# Shaping a minibinder for a putative gamma-glutamylcyclotransferase

A proline, set in a strand among small and hydrophobic residues, marks the binding site on this target, a putative gamma-glutamylcyclotransferase from Actinomycetes. The binder is a helical protein of 66 residues.

Target sequence: MSSAEAERAVPLFVYGTLLFPEVVRALIGRVPEVGPATVTGWRAARLRGRLYPGLVPTAEADGPDRATAGLVLLGLAARERAILDAFEGEAYETRPLLLTDGLPAMAYLWRDLAEAMPENWDARVFADRHLTDYALRCATWRAGLADPAP

Starting binder: MSDKRLLNLYLTYLIVAGQTPILGKEYGKILRKKGKEYYKEVKKRFSKKTIKKLIKKAKRIIKKNQ

Co-folded model of the target and the binder:
Amino acid sequence: MSSAEAERAVPLFVYGTLLFPEVVRALIGRVPEVGPATVTGWRAARLRGRLYPGLVPTAEADGPDRATAGLVLLGLAARERAILDAFEGEAYETRPLLLTDGLPAMAYLWRDLAEAMPENWDARVFADRHLTDYALRCATWRAGLADPAP
Amino acid sequence: MSDKRLLNLYLTYLIVAGQTPILGKEYGKILRKKGKEYYKEVKKRFSKKTIKKLIKKAKRIIKKNQ
């Protein structure tokens, strides 16, 4: 086995709608192993006109007490990662970040900072008001994707 | 695993665990299991004073994120 084959893709840091197993299951058909994670220097911002957030740099990233909390998704297969990348689309840039524990993870960074609102995205409000319908929309999107040309 | 990395992992767990009710039962079970594992190792390596400081730091960060 080559060392490239022995390397798993770096974990995926998630901070928004992918925090919810209902969404991840709708997209990749299973709930992967997770670990806790935080990053400094980034915030999960509300996005103008959207239910989902974007990770953007924060001007208030001074000091160690400001950290965006999330999860890392572990053990994603290449196909599963490709599905998530396609779902997030071109509005996000996928880049490595350094987690506060010193390890790298890939993250979806929002490209157009003009669309980021001053408020941070609230995962509890999303769960209470939007999660069920959003997960259904994810499943519908995924079903359209699952009919690939051979 | 280094002492520094273990403390960072436990701090990270404490911060995220403050949000466990939001993330539902499935991920909450996984996180609590990891937290118990980290705590067992932290107790072996660090003083009660160090652990108290770390918990206090986590509480500050959780409050500031809200």

Every structure here, and every gain, loss or tie, is estimated by computation rather than measured. Each step makes one substitution in the best design so far and is compared with that design.

## Step 1

What happens on changing isoleucine 22 to valine in helix 1?

Prediction: The design ranks about the same, so isoleucine stays. Ile22 touches the target's Phe20, Ala123 and Arg124, while the shorter valine reaches only Ala123, apparently at little cost.

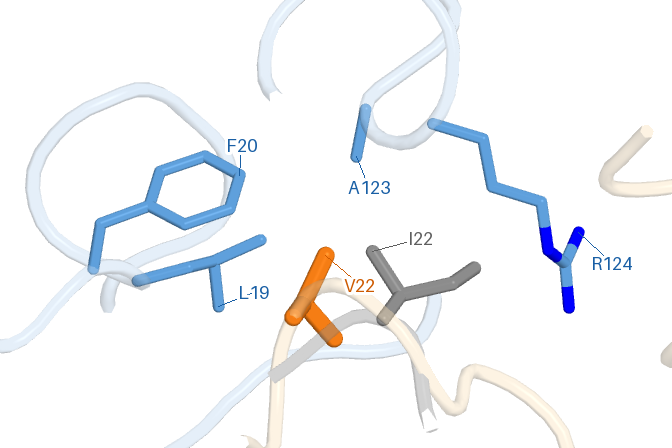
Isoleucine 22 (gray) to valine (orange), with target Leu19, Phe20, Ala123 and Arg124 in blue. Throughout, dashed lines are the polar contacts of just the one model drawn; only those that persist from model to model count as bonds in the text.

## Step 2

How does arginine 5 to phenylalanine, early in helix 1, fare?

Prediction: It scores about level and is not kept. The ring still meets target Leu103 and Asp101 but loses arginine's salt bridge and hydrogen bond to the latter, which therefore seem dispensable.

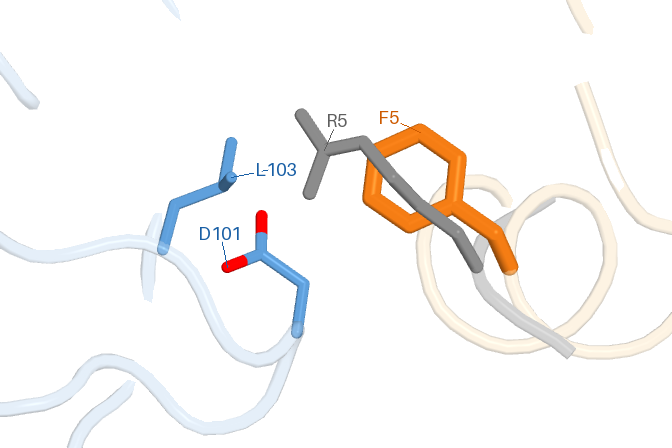
Arginine 5 to phenylalanine, beside target Asp101 and Leu103.

## Step 3

What about glutamine 19 to methionine, later in helix 1?

Prediction: This ranks better and is carried forward. Glutamine only grazes target Ala69, whereas methionine rests against both Ala69 and Leu19. A flexible, nonpolar chain probably suits this hydrophobic patch better than an amide.

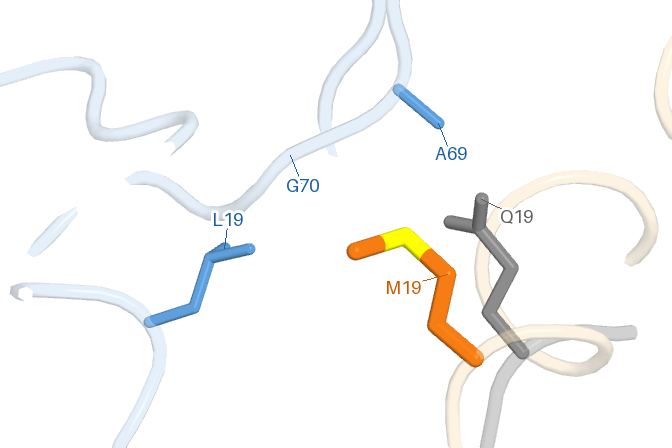
Glutamine 19 to methionine, with target Leu19, Ala69 and Gly70.

## Step 4

What does valine 16 to alanine do within helix 1?

Prediction: The variant ranks far worse, and valine stays. Val16 leans on target Pro36, the strand proline. Trimming it may leave a gap, but the variant cannot be placed reliably on the target, so its contacts are unknown.

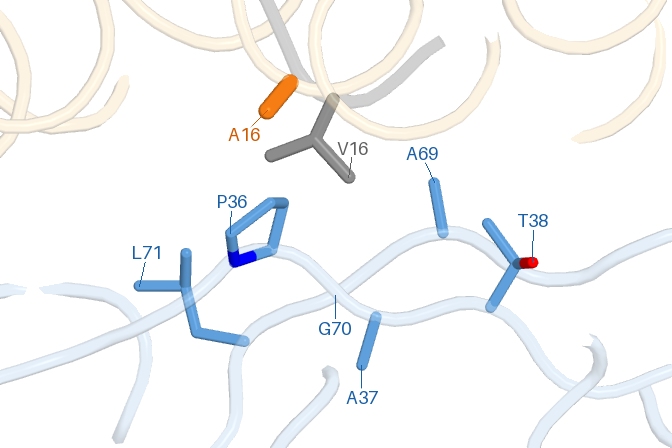
Valine 16 to alanine, near target Pro36, Ala69, Gly70 and Leu71.

## Step 5

How does helix 3 respond to isoleucine 61 to threonine?

Prediction: The effect is roughly neutral, and isoleucine remains. Ile61 lies against target Asp65, while threonine only brushes Asp65 and Ala67. Binder Lys64 gains contact with that aspartate, perhaps compensating.

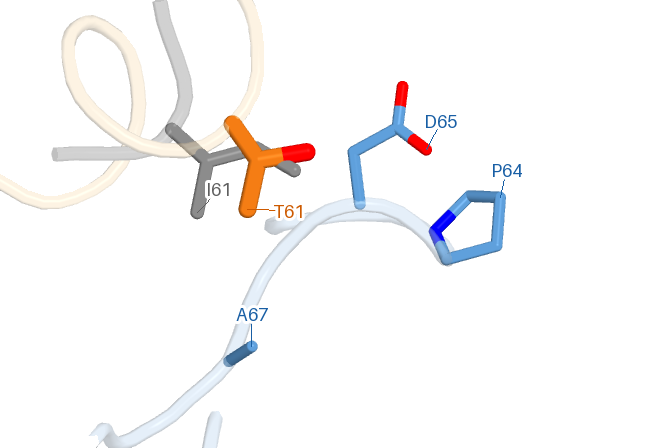
Isoleucine 61 to threonine, with target Pro64, Asp65 and Ala67.

## Step 6

What follows from tyrosine 27 to proline in helix 2?

Prediction: It scores far below the best design so far and is dropped. Proline keeps tyrosine's contacts with target Pro21, Val31 and Val34 but misses Leu19 and Leu71. Binder Leu23 also loses target Leu19. Besides covering less surface, proline lacks a backbone amide hydrogen and may distort the helix.

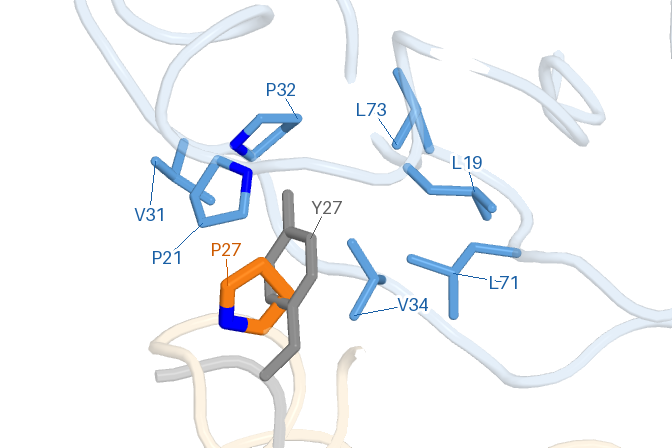
Tyrosine 27 to proline, among target Leu19, Pro21, Val31, Val34 and Leu71.

## Step 7

Back in helix 3, where does isoleucine 61 to lysine rank?

Prediction: It roughly ties and is not adopted. Lysine keeps the contact with target Asp65 and hydrogen-bonds to the backbone of target Pro64, while binder Asn65 loses its packing against target Ala67. The changes may cancel.

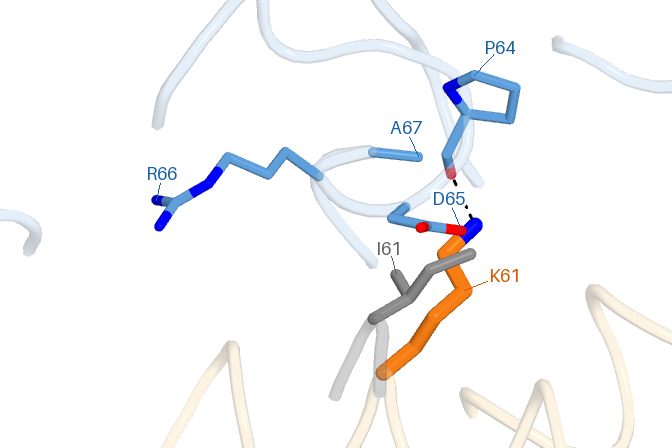
Isoleucine 61 to lysine, beside target Pro64, Asp65, Arg66 and Ala67.

## Step 8

What is the effect of threonine 12 to aspartate in helix 1?

Prediction: The design ranks far higher and becomes the best so far. Like threonine, aspartate touches target Pro36 and Ala37, but it adds hydrogen bonds to target Thr38 and Thr100, whose hydroxyls are natural partners for a carboxylate. Binder Asn8 also bonds to the Thr100 backbone, and binder Arg5 gains a salt bridge to target Asp101. This polar network likely outweighs packing lost by binder Ile15 and Met19.

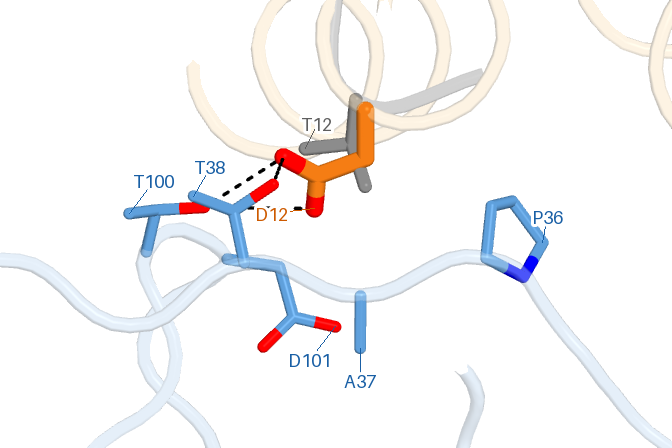
Threonine 12 to aspartate, with target Pro36, Ala37, Thr38 and Thr100.

## Step 9

At the same position, how does aspartate 12 to serine compare?

Prediction: Serine scores above aspartate and replaces it. It gives up the bond to target Thr100, stays against Pro36 and Ala37, and hydrogen-bonds to both the side chain and backbone of Thr38. Binder Val16 now reaches target Ala69 and Gly70. Smaller than aspartate and lacking threonine's methyl, serine may let the helix settle closer.

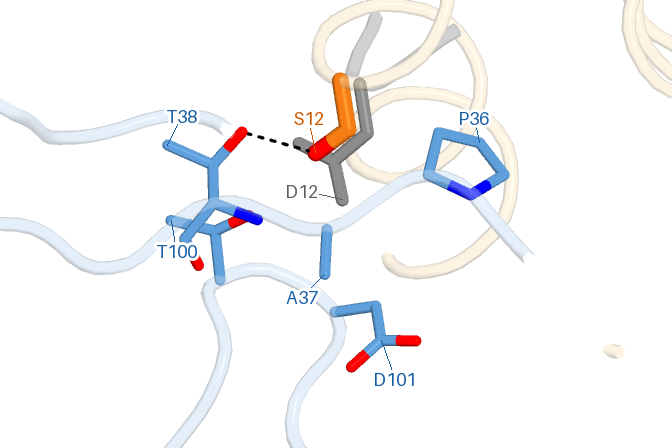
Aspartate 12 to serine, with target Pro36, Ala37, Thr38 and Thr100.

## Step 10

And what of serine 12 to histidine?

Prediction: This is computed to be highly unfavorable, so serine stays. Histidine bonds to target Thr100 and touches Asp101, but the Thr38 bonds vanish, and binder Asn8 loses its hold on Thr100. The ring is probably too bulky here.

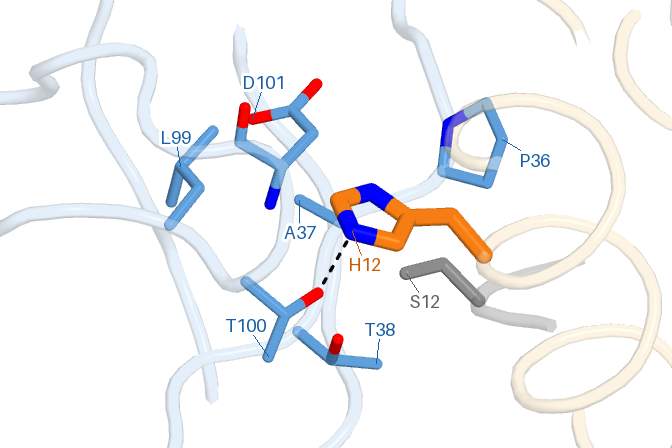
Serine 12 to histidine, near target Pro36, Thr38, Thr100 and Asp101.

## Step 11

How does methionine 19 to tyrosine fare in helix 1?

Prediction: It ranks lower, and methionine is retained. Tyrosine loses the contact with target Leu19 and merely skims Ala69, much as glutamine does. The rigid ring may be unable to follow methionine's path to the leucine.

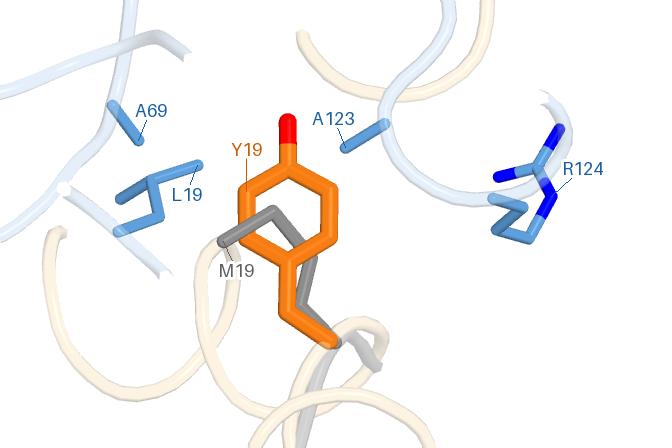
Methionine 19 to tyrosine, with target Leu19, Ala69, Ala123 and Arg124.

## Step 12

What does asparagine 65 to valine do at the end of helix 3?

Prediction: The variant ranks worse and is set aside. Asn65 hydrogen-bonds to the backbone of target Asp65 and Ala67, and through its own backbone to target Asn120. Valine has only faint contact with target Arg66 and Ala67, suggesting that the amide helps hold this loop.

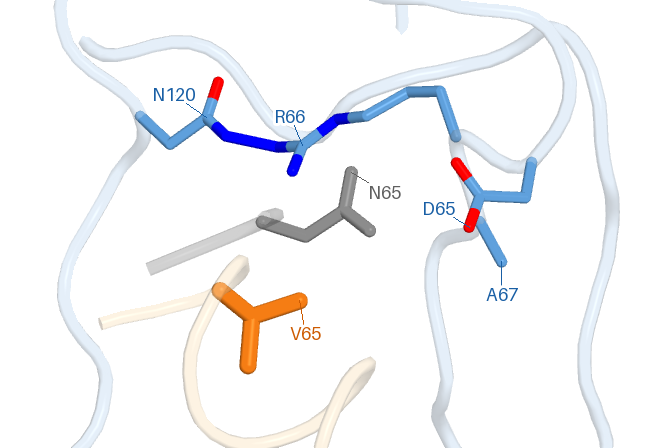
Asparagine 65 to valine, beside target Asp65, Arg66, Ala67 and Asn120.

## Step 13

Where does leucine 31 to glycine, in helix 2, leave the design?

Prediction: It ranks far lower, so leucine stays. Leu31 covers target Gly35, Pro36 and Leu71, whereas the variant yields no dependable model of the complex. Glycine likely removes that hydrophobic cover and loosens the helix.

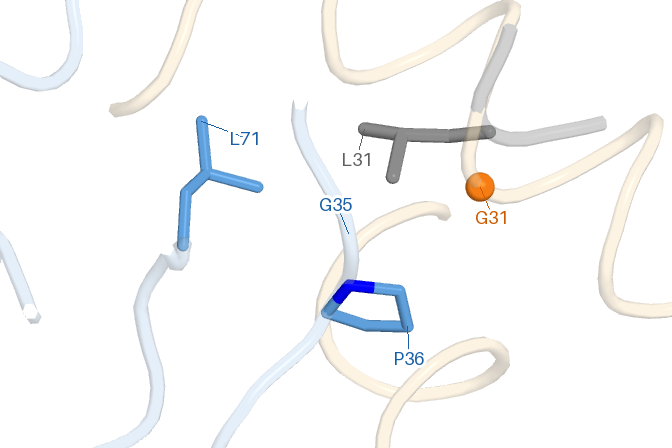
Leucine 31 to glycine, laid onto the earlier design's pose, with target Gly35, Pro36 and Leu71.

## Step 14

What comes of lysine 64 to isoleucine in helix 3?

Prediction: The ranking hardly moves, and lysine remains. Both residues touch target Asp65 and Arg66. Isoleucine forfeits a hydrogen bond to the backbone of target Asp62 but removes a positive charge near Arg66, possibly an even trade.

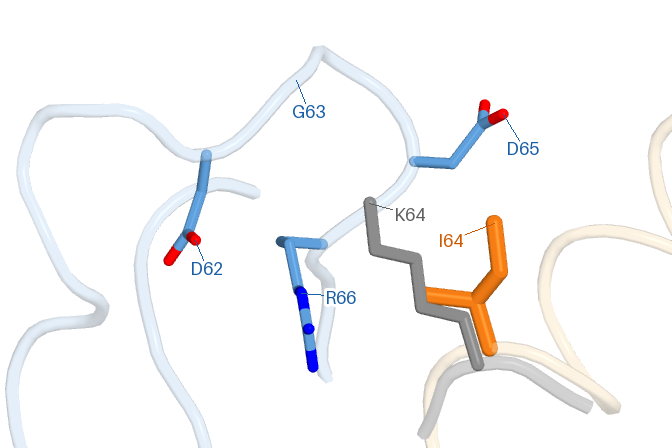
Lysine 64 to isoleucine, with target Asp62, Gly63, Asp65 and Arg66.

## Step 15

One turn away, how does arginine 60 to tyrosine score?

Prediction: It scores below the best design so far and is discarded. Arginine forms a salt bridge with target Asp65, while tyrosine finds no lasting partner. Binder Ile61, Lys64 and Asn65 also lose contacts, so the charge pair may steady helix 3 against the acidic loop.

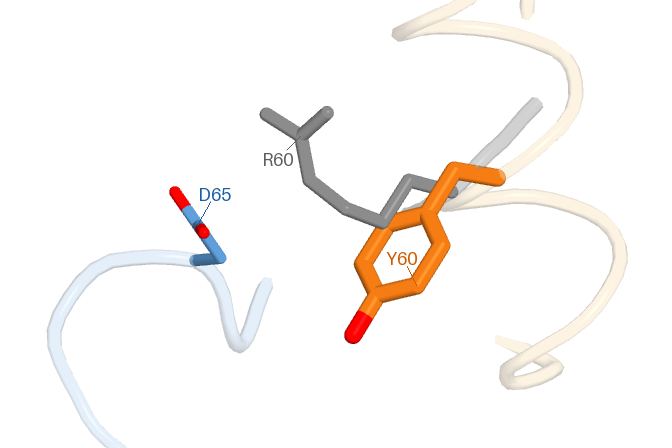
Arginine 60 to tyrosine, with target Asp65.

## Step 16

What happens with leucine 23 to lysine, at the end of helix 1?

Prediction: The result is computed to be strongly unfavorable, and leucine is kept. Leu23 nestles against target Leu19 and Phe20, but lysine makes no consistent contact, probably because its charge is costly to bury there. Farther off, binder Ser12 loses its bond to the backbone of target Thr38.

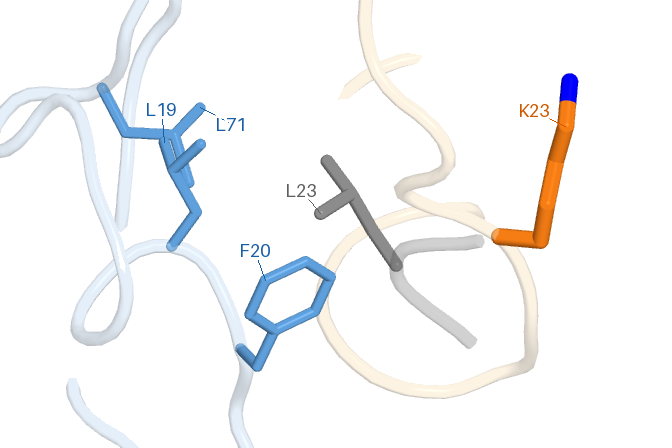
Leucine 23 to lysine, near target Leu19, Phe20 and Leu71.

## Step 17

How does tyrosine 27 to phenylalanine compare in helix 2?

Prediction: The two rank about equally, so tyrosine stays. Phenylalanine loses the hydrogen bond to the backbone of target Pro32 but keeps the hydrophobic contacts and extends them to target Leu19, Phe20 and Pro32. The ring appears to matter more than the hydroxyl.

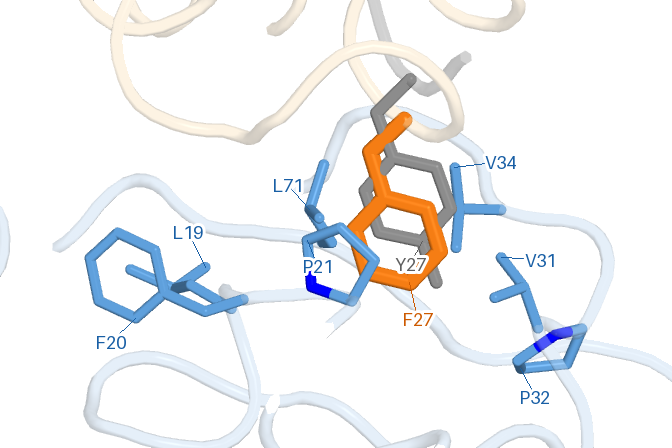
Tyrosine 27 to phenylalanine, among target Leu19, Phe20, Pro21, Val31, Pro32, Val34 and Leu71.

## Which design ranks highest?

The design from step 9 is the overall best and ranks far above the start. It carries glutamine 19 to methionine and, by way of aspartate, threonine 12 to serine. Its interface is predicted with confidence.

Final binder: MSDKRLLNLYLSYLIVAGMTPILGKEYGKILRKKGKEYYKEVKKRFSKKTIKKLIKKAKRIIKKNQ

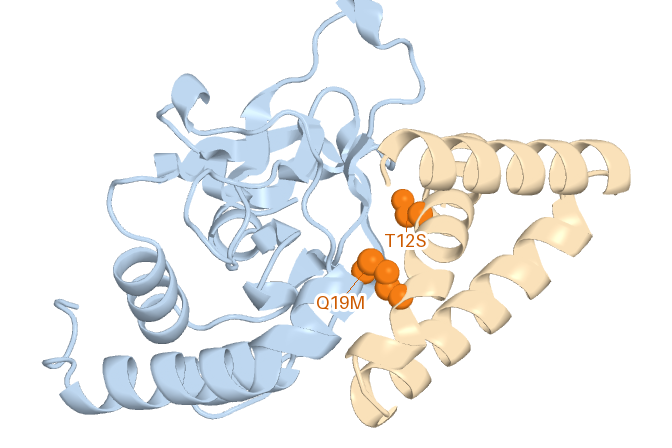
The final complex, with the target pale blue, the binder pale orange and the changed side chains, Ser12 and Met19, as orange spheres.

## What does this target want from a binder?

The predictions favor hydrophobic cover over the target's Pro36, Leu71, Leu19 and Phe20. The binder supplies it with aliphatic Val16, Leu23 and Leu31, a flexible Met19 and an aromatic ring at position 27. Beside this patch, position 12 does best with a small side chain that hydrogen-bonds to target Thr38: serine ranks above aspartate, and aspartate far above threonine.

At the loop around target Asp65, the predictions favor the binder's positive Arg60 and hydrogen-bonding Asn65. Binder positions 5, 22, 61 and 64 tolerate the substitutions tried. The changes to avoid are trimming Val16 or Leu31, a charge at 23, proline at 27, bulky rings at 12 or 19, and loss of the polar contacts at 60 and 65.